# Shaping a minibinder around a loop phenylalanine of a DUF2097 protein

A phenylalanine carried on a loop is the most distinctive residue of this site, with aliphatic side chains and several aspartates for company. The target is a DUF2097 domain-containing protein from Methanosarcinales, possibly just one domain of it, and the binder was a helical miniprotein of 67 residues.

Target sequence: MSERIDTEDATAIVKNYFNVVKGELKVGRIPLIDALDFNIISVETVDGLCVVKCEFRENVFSDKNLKYTIKLSMEKGDIIEVKRDDE

Starting binder: NKVSKSKSRRIIKVLRILKRHLQKSGTKEEKRDVREMLRLISDFASKNEVSKELRDKLSEVIKIVNN

The two are predicted to dock like this:
Amino acid sequence: MSERIDTEDATAIVKNYFNVVKGELKVGRIPLIDALDFNIISVETVDGLCVVKCEFRENVFSDKNLKYTIKLSMEKGDIIEVKRDDE
Amino acid sequence: NKVSKSKSRRIIKVLRILKRHLQKSGTKEEKRDVREMLRLISDFASKNEVSKELRDKLSEVIKIVNN
């Protein structure tokens, strides 16, 4: 019985998304985001969406943080929107 | 150039992740990917002052991947 996603589900979905789309967060198929100081800033529910704000290092050697806001469907965890907050 | 403690910990954490993958699977493709990342870390360590802990961990993972 599939219900709404929880915070752990949202975290996993967001990590996987960035591992797929940002090559600097992996080497080949080995994900590195757990070593990039990945941090959930906030998780909020708005109108059936899970709104996740997170941050992580740009790459292994960088001191630069990237910050993102991701909107997920609460029903299936589908990614609706991804926005870089420091643009 | 001296490497900050937080950056050193991050690189050591990467090395642990690489070791874990080699020990669980170690496919030909994973070994190639690990070697490429080890090359990047080694290049970084040649250009910066890194801790003994990082150097030792780097050497350890190089030994495992070449085994």
């Amino acid at each position: 019985m599939s219900e709404r996603i929880d915070t752990e589900d949202a975290t996993a979905i967001v990590k996987n998304y960035f591992n797929v789309v940002k090559g600097e967060l992996k080497v080949g198929r080995i994900p590195l985001i757990d070593a990039l100081d990945f941090n959930i800033i906030s998780v909020e529910t708005v109108d059936g969406l899970c709104v996740v704000k997170c941050e992580f290092r740009e790459n292994v050697f960088s001191d630069k943080n990237l910050k993102y806001t991701i909107k997920l469907s609460m029903e299936k965890g589908d990614i609706i929107e991804v926005k870089r907050d420091d643009e | 150039n001296k490497v900050s403690k937080s950056k050193s910990r991050r690189i050591i954490k990467v090395l642990r992740i690489l070791k874990r993958h080699l020990q669980k699977s170690g496919t030909k493709e994973e070994k190639r990917d690990v070697r490429e990342m080890l090359r990047l870390i080694s290049d970084f360590a040649s250009k910066n002052e890194v801790s003994k802990e990082l150097r030792d961990k780097l050497s350890e993972v190089i030994k495992i991947v070449n085994n």

Every structure here was computed, and every statement about binding is a prediction from a modelled interface, not a measurement.

In the starting model, the binder's Lys7 and Ile11 on helix 1 and Met37, Leu40, Ile41 and Phe44 on helix 2 gathered around target Phe61. Binder Arg10 formed a salt bridge with target Asp37 and hydrogen-bonded to the backbone on either side of that phenylalanine. Further along, binder Leu18, His21 and Asp33 met the target loop carrying Val27, Gly28 and Ile30. Each mutant was made from, and compared with, the parent sequence, meaning the best design up to that point.

## Mutant 1: V14L and H21L

With V14L and H21L, both in helix 1, the modelled interaction got weaker, and neither was kept. Binder residue 14 still lay against target Val60, and residue 21 against target Ile30. Since the partners were unchanged, the contacts do not explain the loss.

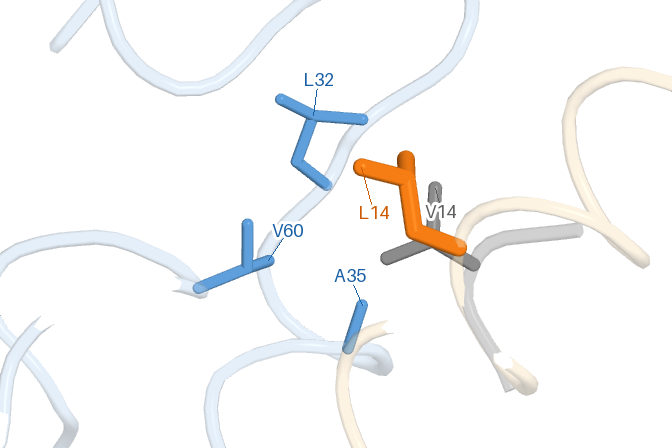
V14L beside target Leu32, Ala35 and Val60, with the old side chain in gray, the new one in orange and the target's residues in blue. In every panel, a dashed line is a polar contact in that particular model; the description keeps to bonds found in a majority of the models.

## Mutant 2: K5R and E30L

K5R in helix 1 with E30L in helix 2 was predicted to be beneficial, and this became the parent sequence. Binder residue 5 had no lasting target contact in either form. Glu30 had only grazed target Ile30, whereas leucine packed against it; binder Val14 also picked up target Leu32, and Leu18 reached target Val27. Offering a nonpolar side chain to an isoleucine in place of a carboxylate is the likelier source of the gain, though it was not tested alone.

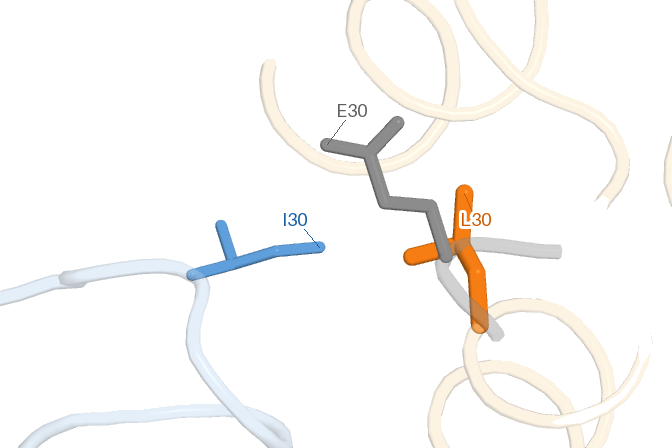
E30L next to target Ile30.

## Mutant 3: R5K, K7R and L30I

R5K, K7R and L30I together were predicted to be neutral, so the parent sequence stood. Binder residue 5 remained out of contact, and Arg7 reproduced the lysine's hold on target Phe61 and Asp63. The new isoleucine only brushed target Ile30, but binder Leu18 and Asp33 now packed there, and Asp33 bonded to the backbone of target Arg29. These gains may have offset Leu18 leaving target Val27 and binder Lys13 losing its hydrogen bond to the backbone of target Asp34.

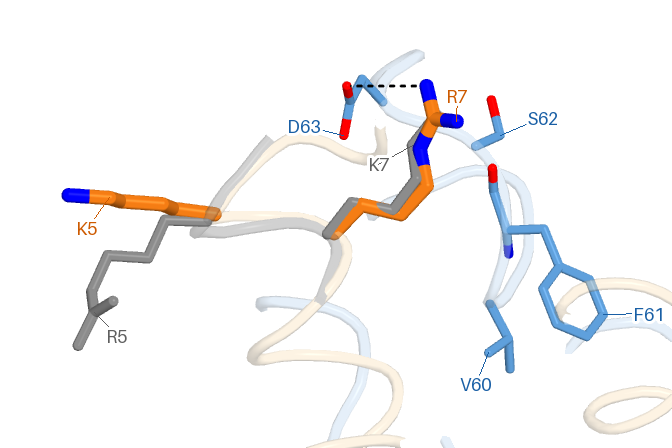
K7R and R5K, with target Val60, Phe61, Ser62 and Asp63.

## Mutant 4: L40Y and F44M

The helix 2 mutations L40Y and F44M made the modelled interface deteriorate and were dropped. Both new side chains still touched target Phe61, and binder Met37 gained a contact with it. The original pair may have fitted the ring more closely, but the contacts alone do not show why.

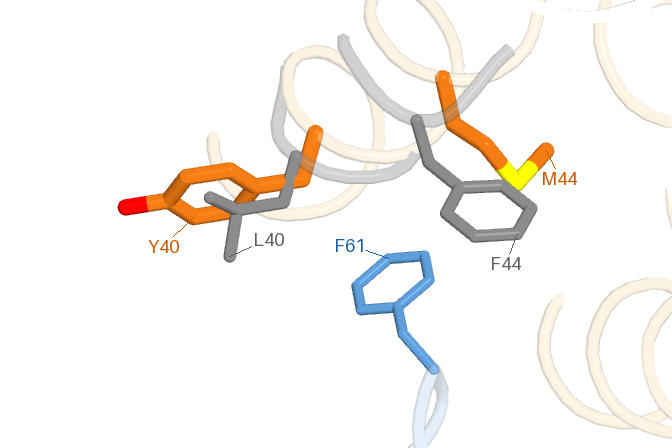
L40Y and F44M around target Phe61.

## Mutant 5: K7Y and L18W

K7Y with L18W was predicted to be strongly deleterious and was discarded; the binder could no longer be placed reliably. In the parent sequence, Lys7 had engaged target Phe61 and Asp63, while Leu18 rested on target Val27. Either aromatic ring could have been too bulky for this face of helix 1.

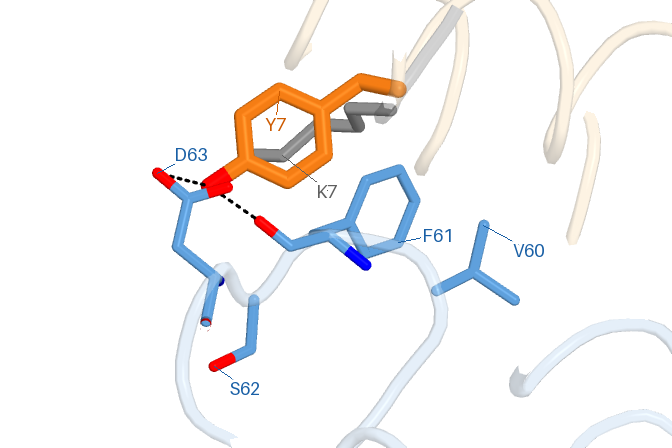
K7Y, with the target loop from Val60 to Asp63.

## Mutant 6: R10K and I17L

R10K and I17L weakened the modelled interaction, leaving the parent sequence in place. Binder Lys10 kept the salt bridge to target Asp37 but lost the arginine's hydrogen bonds to the backbone of target Val60 and Ser62. Leu17 packed on target Ile30, which the isoleucine had only skimmed, yet binder Ile11, Lys13 and Val14 all shed contacts. Charge alone seemed insufficient at position 10, plausibly because a guanidinium group can span acceptors that a single amine cannot.

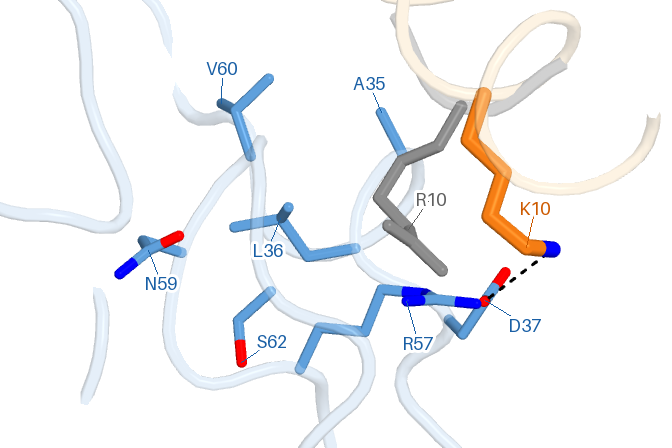
R10K among target Asp37, Arg57, Val60 and Ser62.

## Mutant 7: K13I and L18A

After K13I and L18A, the modelled interface deteriorated sharply, with no trustworthy binding geometry, and the mutant was set aside. Binder Lys13 had bonded to the backbone of target Asp34 and leaned on Ala35, while Leu18 had covered target Val27. An isoleucine side chain cannot donate that bond and alanine has little reach, so either mutation could have been responsible.

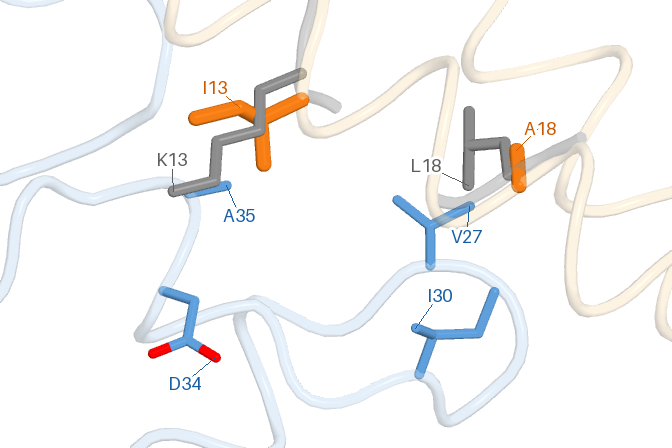
K13I and L18A, with target Val27, Ile30, Asp34 and Ala35.

## Mutant 8: R10Y and D33S

Pairing R10Y with D33S was predicted to be deleterious, and the parent sequence was retained. Binder Tyr10 hydrogen-bonded to target Asp37, but made neither the arginine's salt bridge nor its backbone bonds. On helix 2, Ser33 kept target Val27 and let go of Gly28. Binder Lys7 and Lys13 also lost their bonds to the target backbone, suggesting a general loosening of the polar network along helix 1.

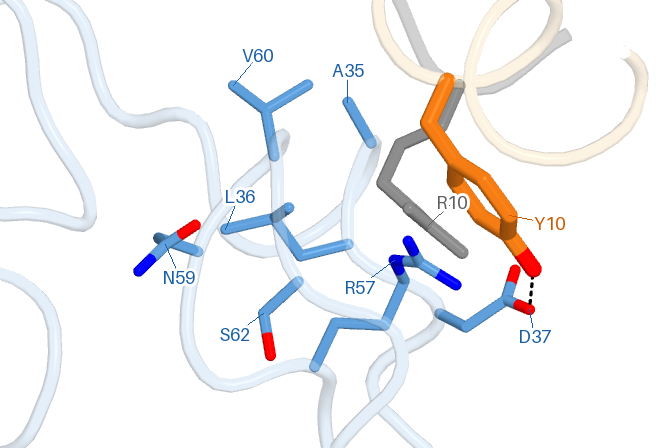
R10Y among target Asp37, Arg57, Val60 and Ser62.

## Mutant 9: S4Y, R10Y and K13L

When S4Y, R10Y and K13L were combined, the modelled interaction got far weaker, and none was carried forward. No dependable pose emerged. Binder Ser4, in the N-terminal loop, had made no steady contact, but Arg10 and Lys13 had both bonded to the target backbone. Removing both basic side chains beside target Asp34 and Asp37 probably cost a great deal, although Tyr4 may have contributed.

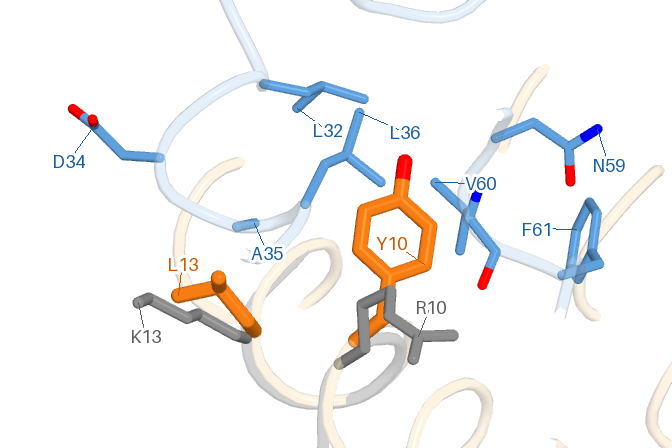
R10Y and K13L laid onto the parent's pose, near target Asp34, Ala35, Val60 and Phe61.

## Mutant 10: V14A and M37Y

V14A and M37Y improved the modelled interface, and both entered the parent sequence. Binder Val14 had packed on target Leu32 and Val60, which alanine scarcely reached. From helix 2, Tyr37 kept the methionine's contact with target Val27 and took over Leu32. Binder Arg10, Lys13 and Leu18 added packing on target Asp37, Asp34 and Ile30, respectively. This looks like a trade of volume between the helices, with alanine making room for the ring, but neither mutation was isolated.

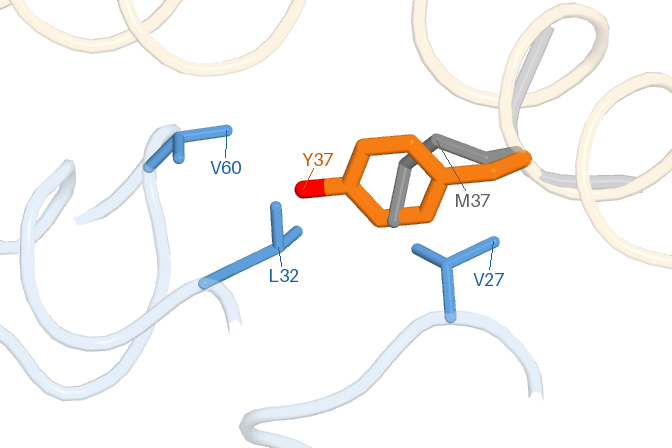
M37Y, with target Val27, Leu32 and Val60.

## Mutant 11: D33A and Y37W

D33A plus Y37W was predicted to be highly deleterious and was not adopted. Binder residue 33 shifted from target Val27 and Gly28 to Ile30. Trp37 retained target Leu32 but exchanged Val27 for Glu24 and Leu25, and binder Leu18 lost Val27 too. The larger indole, the missing aspartate or both may have put the binder out of register with this loop.

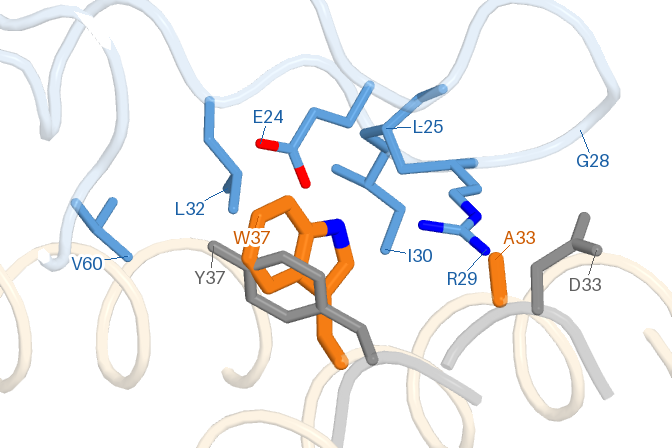
Y37W and D33A, with target Glu24, Leu25, Gly28, Ile30 and Leu32.

## Mutant 12: I17R and F44Y

I17R and F44Y gave a weaker modelled interaction and were left behind. Binder Ile17 had packed on target Leu32 and Asp34; arginine kept Leu32, formed a salt bridge with Asp34 and bonded to the backbone of target Pro31. Tyr44 stayed on target Phe61, but binder Arg9 lost its salt bridge to target Asp37. Perhaps the new polar contacts did not repay that loss and the cost of stripping water from the added groups.

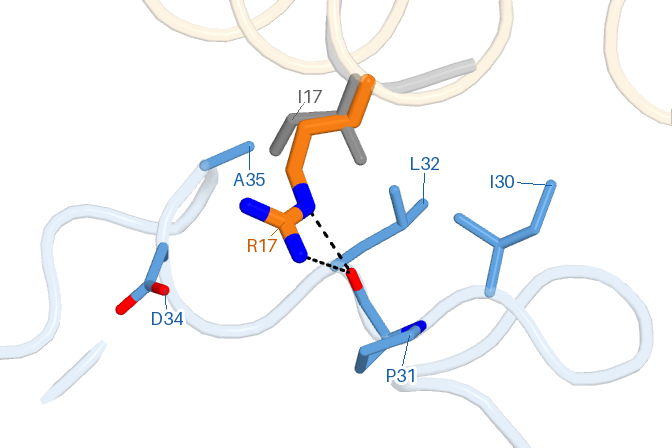
I17R near target Pro31, Leu32 and Asp34.

## Mutant 13: K13P and L30A

With K13P and L30A, the modelled interface deteriorated badly and the pose became uncertain, so the parent sequence stayed. Binder Lys13 had engaged target Asp34 and Ala35, and Leu30 had rested on target Ile30. Proline lacks the amide hydrogen a helix needs and may have distorted helix 1, while alanine was probably too short to replace the leucine.

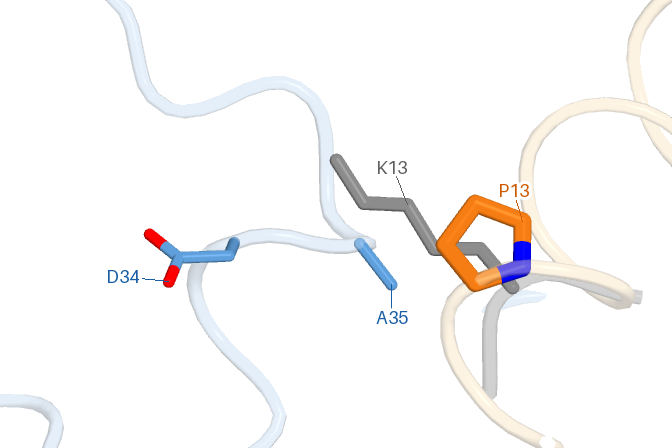
K13P beside target Asp34 and Ala35.

## Mutant 14: K7A, H21G and E36K

K7A, H21G and E36K made the modelled interaction stronger, and all three were carried forward. Binder Ala7 gave up the lysine's backbone bond and packing at target Phe61 and its salt bridge to Asp63. Gly21 hardly touched target Ile30, where histidine had packed, and residue 36 had no steady partner before or after. In return, binder Ser4 hydrogen-bonded to target Asp63, Arg10 packed on target Ala35, and Leu18 reached target Leu32. Smaller side chains may have let helix 1 settle differently, or the charge reversal may have suited an acidic target; the credit cannot be divided.

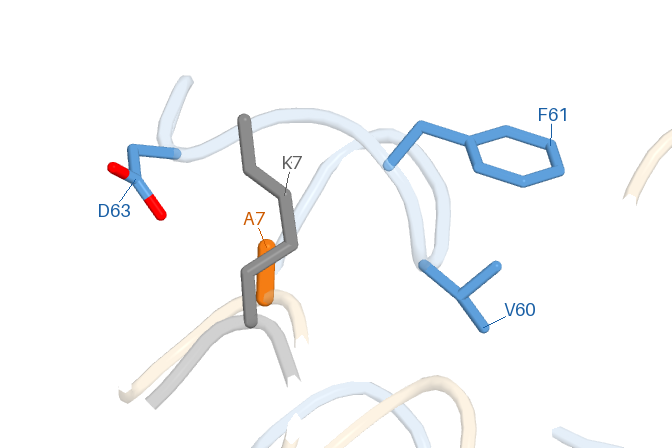
K7A, with target Val60, Phe61 and Asp63.

## Mutant 15: A14L and L18H

A14L with L18H was predicted to be severely deleterious, gave no credible pose and was rejected. Binder Leu18 had nestled among target Val27, Ile30 and Leu32, an unlikely home for a polar imidazole. Ala14 had lightly touched target Leu32, Ala35 and Val60. Leucine there also accompanied the loss in mutant 1, hinting at limited room.

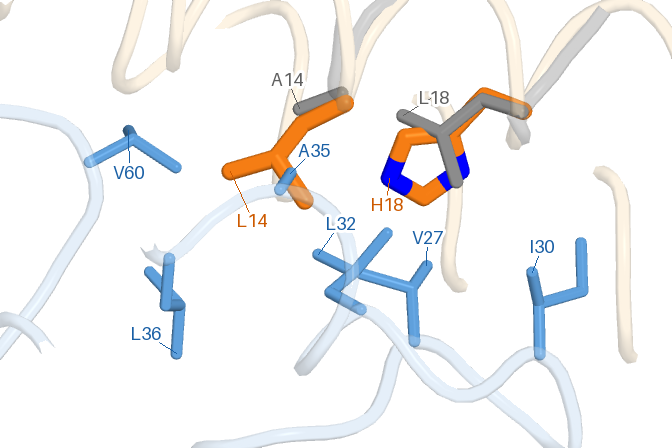
L18H and A14L laid onto the parent's pose, with target Val27, Ile30, Leu32 and Val60.

## Mutant 16: K52R and K57L

K52R and K57L left the modelled interaction essentially unchanged and were not retained. Both sat on helix 3, without steady target contact. Elsewhere, binder Ser6 replaced Ser4 at target Asp63, Ala7 met target Phe61, and Lys13 released target Asp34, apparently at little net cost.

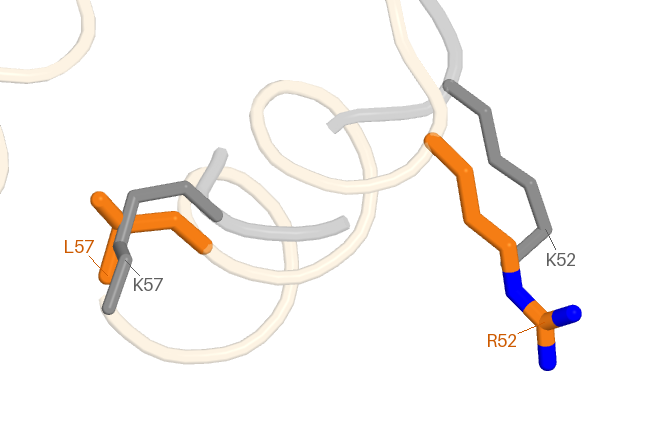
K52R and K57L, with no target residue near enough to draw.

## Mutant 17: K47R and K52R

K47R in helix 2 and K52R in helix 3 were predicted to be neutral, and the parent sequence remained. Both preserved the positive charge, and neither position engaged the target before or after.

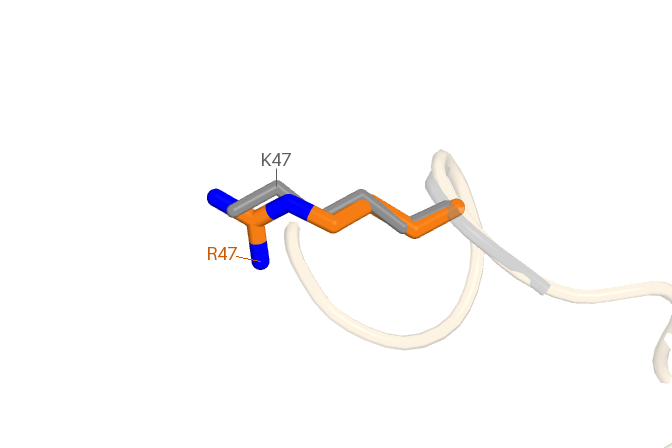
K47R, with no target residue close enough to show.

## Mutant 18: A14D and F44M

On introducing A14D and F44M, the modelled interaction got much weaker, and the mutant, which had no reliable placement, was dropped. In the parent's pose, binder Asp14 would face nonpolar target Leu32, Ala35 and Val60, probably a costly place for a charge. F44M also removed an aromatic partner of target Phe61, as in mutant 4, so both may have contributed.

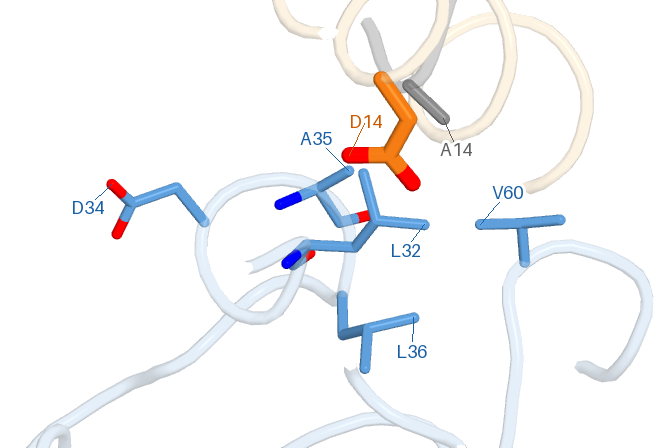
A14D laid onto the parent's pose, near target Leu32, Asp34, Ala35 and Val60.

## Mutant 19: K47R, K52R and N67Q

With K47R, K52R and N67Q, the modelled interface held steady, and the parent sequence was kept. None of these binder positions, including the C-terminal residue 67, made lasting contact in either form. Binder Asp33 regained target Val27 without evident benefit.

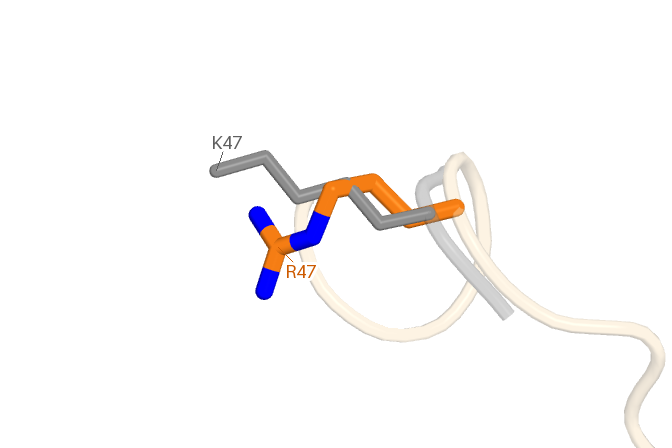
K47R in the triple mutant, with no target residue in drawing range.

## What this target wants from a binder

The best design was mutant 14, carrying K5R, K7A, V14A, H21G, E30L, E36K and M37Y. Its interface was confidently predicted, and its modelled interaction was far stronger than that of the starting binder.

Final binder: NKVSRSASRRIIKALRILKRGLQKSGTKELKRDVRKYLRLISDFASKNEVSKELRDKLSEVIKIVNN

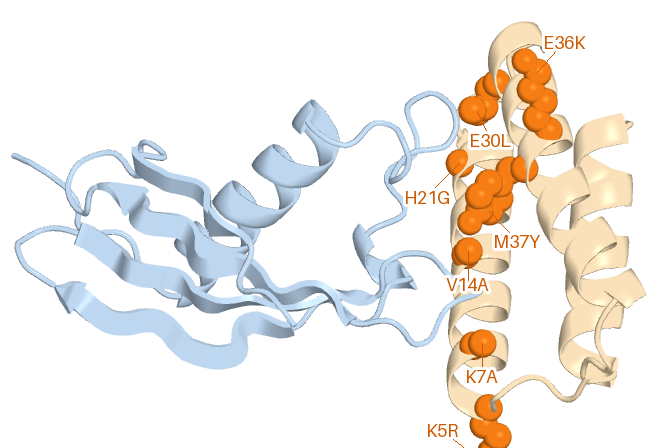
The whole final complex, with the target in pale blue, the binder in pale orange and the side chains that differ from the start as orange spheres.

The predictions favored two hydrophobic patches. Binder Ile11, Leu40, Ile41 and Phe44 cradled target Phe61, and no mutant that altered this group kept pace with its parent. Target Val27, Ile30 and Leu32 were covered by aliphatic binder residues at 17, 18, 30 and 34 and by tyrosine at 37, which did best with a small alanine at 14.

For the polar part of the site, the predictions favored arginine at binder position 10, which in the final model paired with target Asp37 and Asp63 and bonded to the backbone of Val60 and Ser62. Binder Arg9, Lys13 and Ser4 supported it at target Asp37, Asp34 and Asp63, respectively. Positions 7 and 21 could be small, and the mutations tried at 47, 52, 57 and 67 made little difference.

The predictions disfavored replacing binder Arg10, Lys13 or Leu18, putting leucine or aspartate at 14, and combining tryptophan at 37 with alanine at 33. Because mutations always came in groups, these preferences are inferences. Overall, the models favored close nonpolar packing around an arginine anchored to the target backbone, and an added salt bridge was no guarantee of a predicted gain.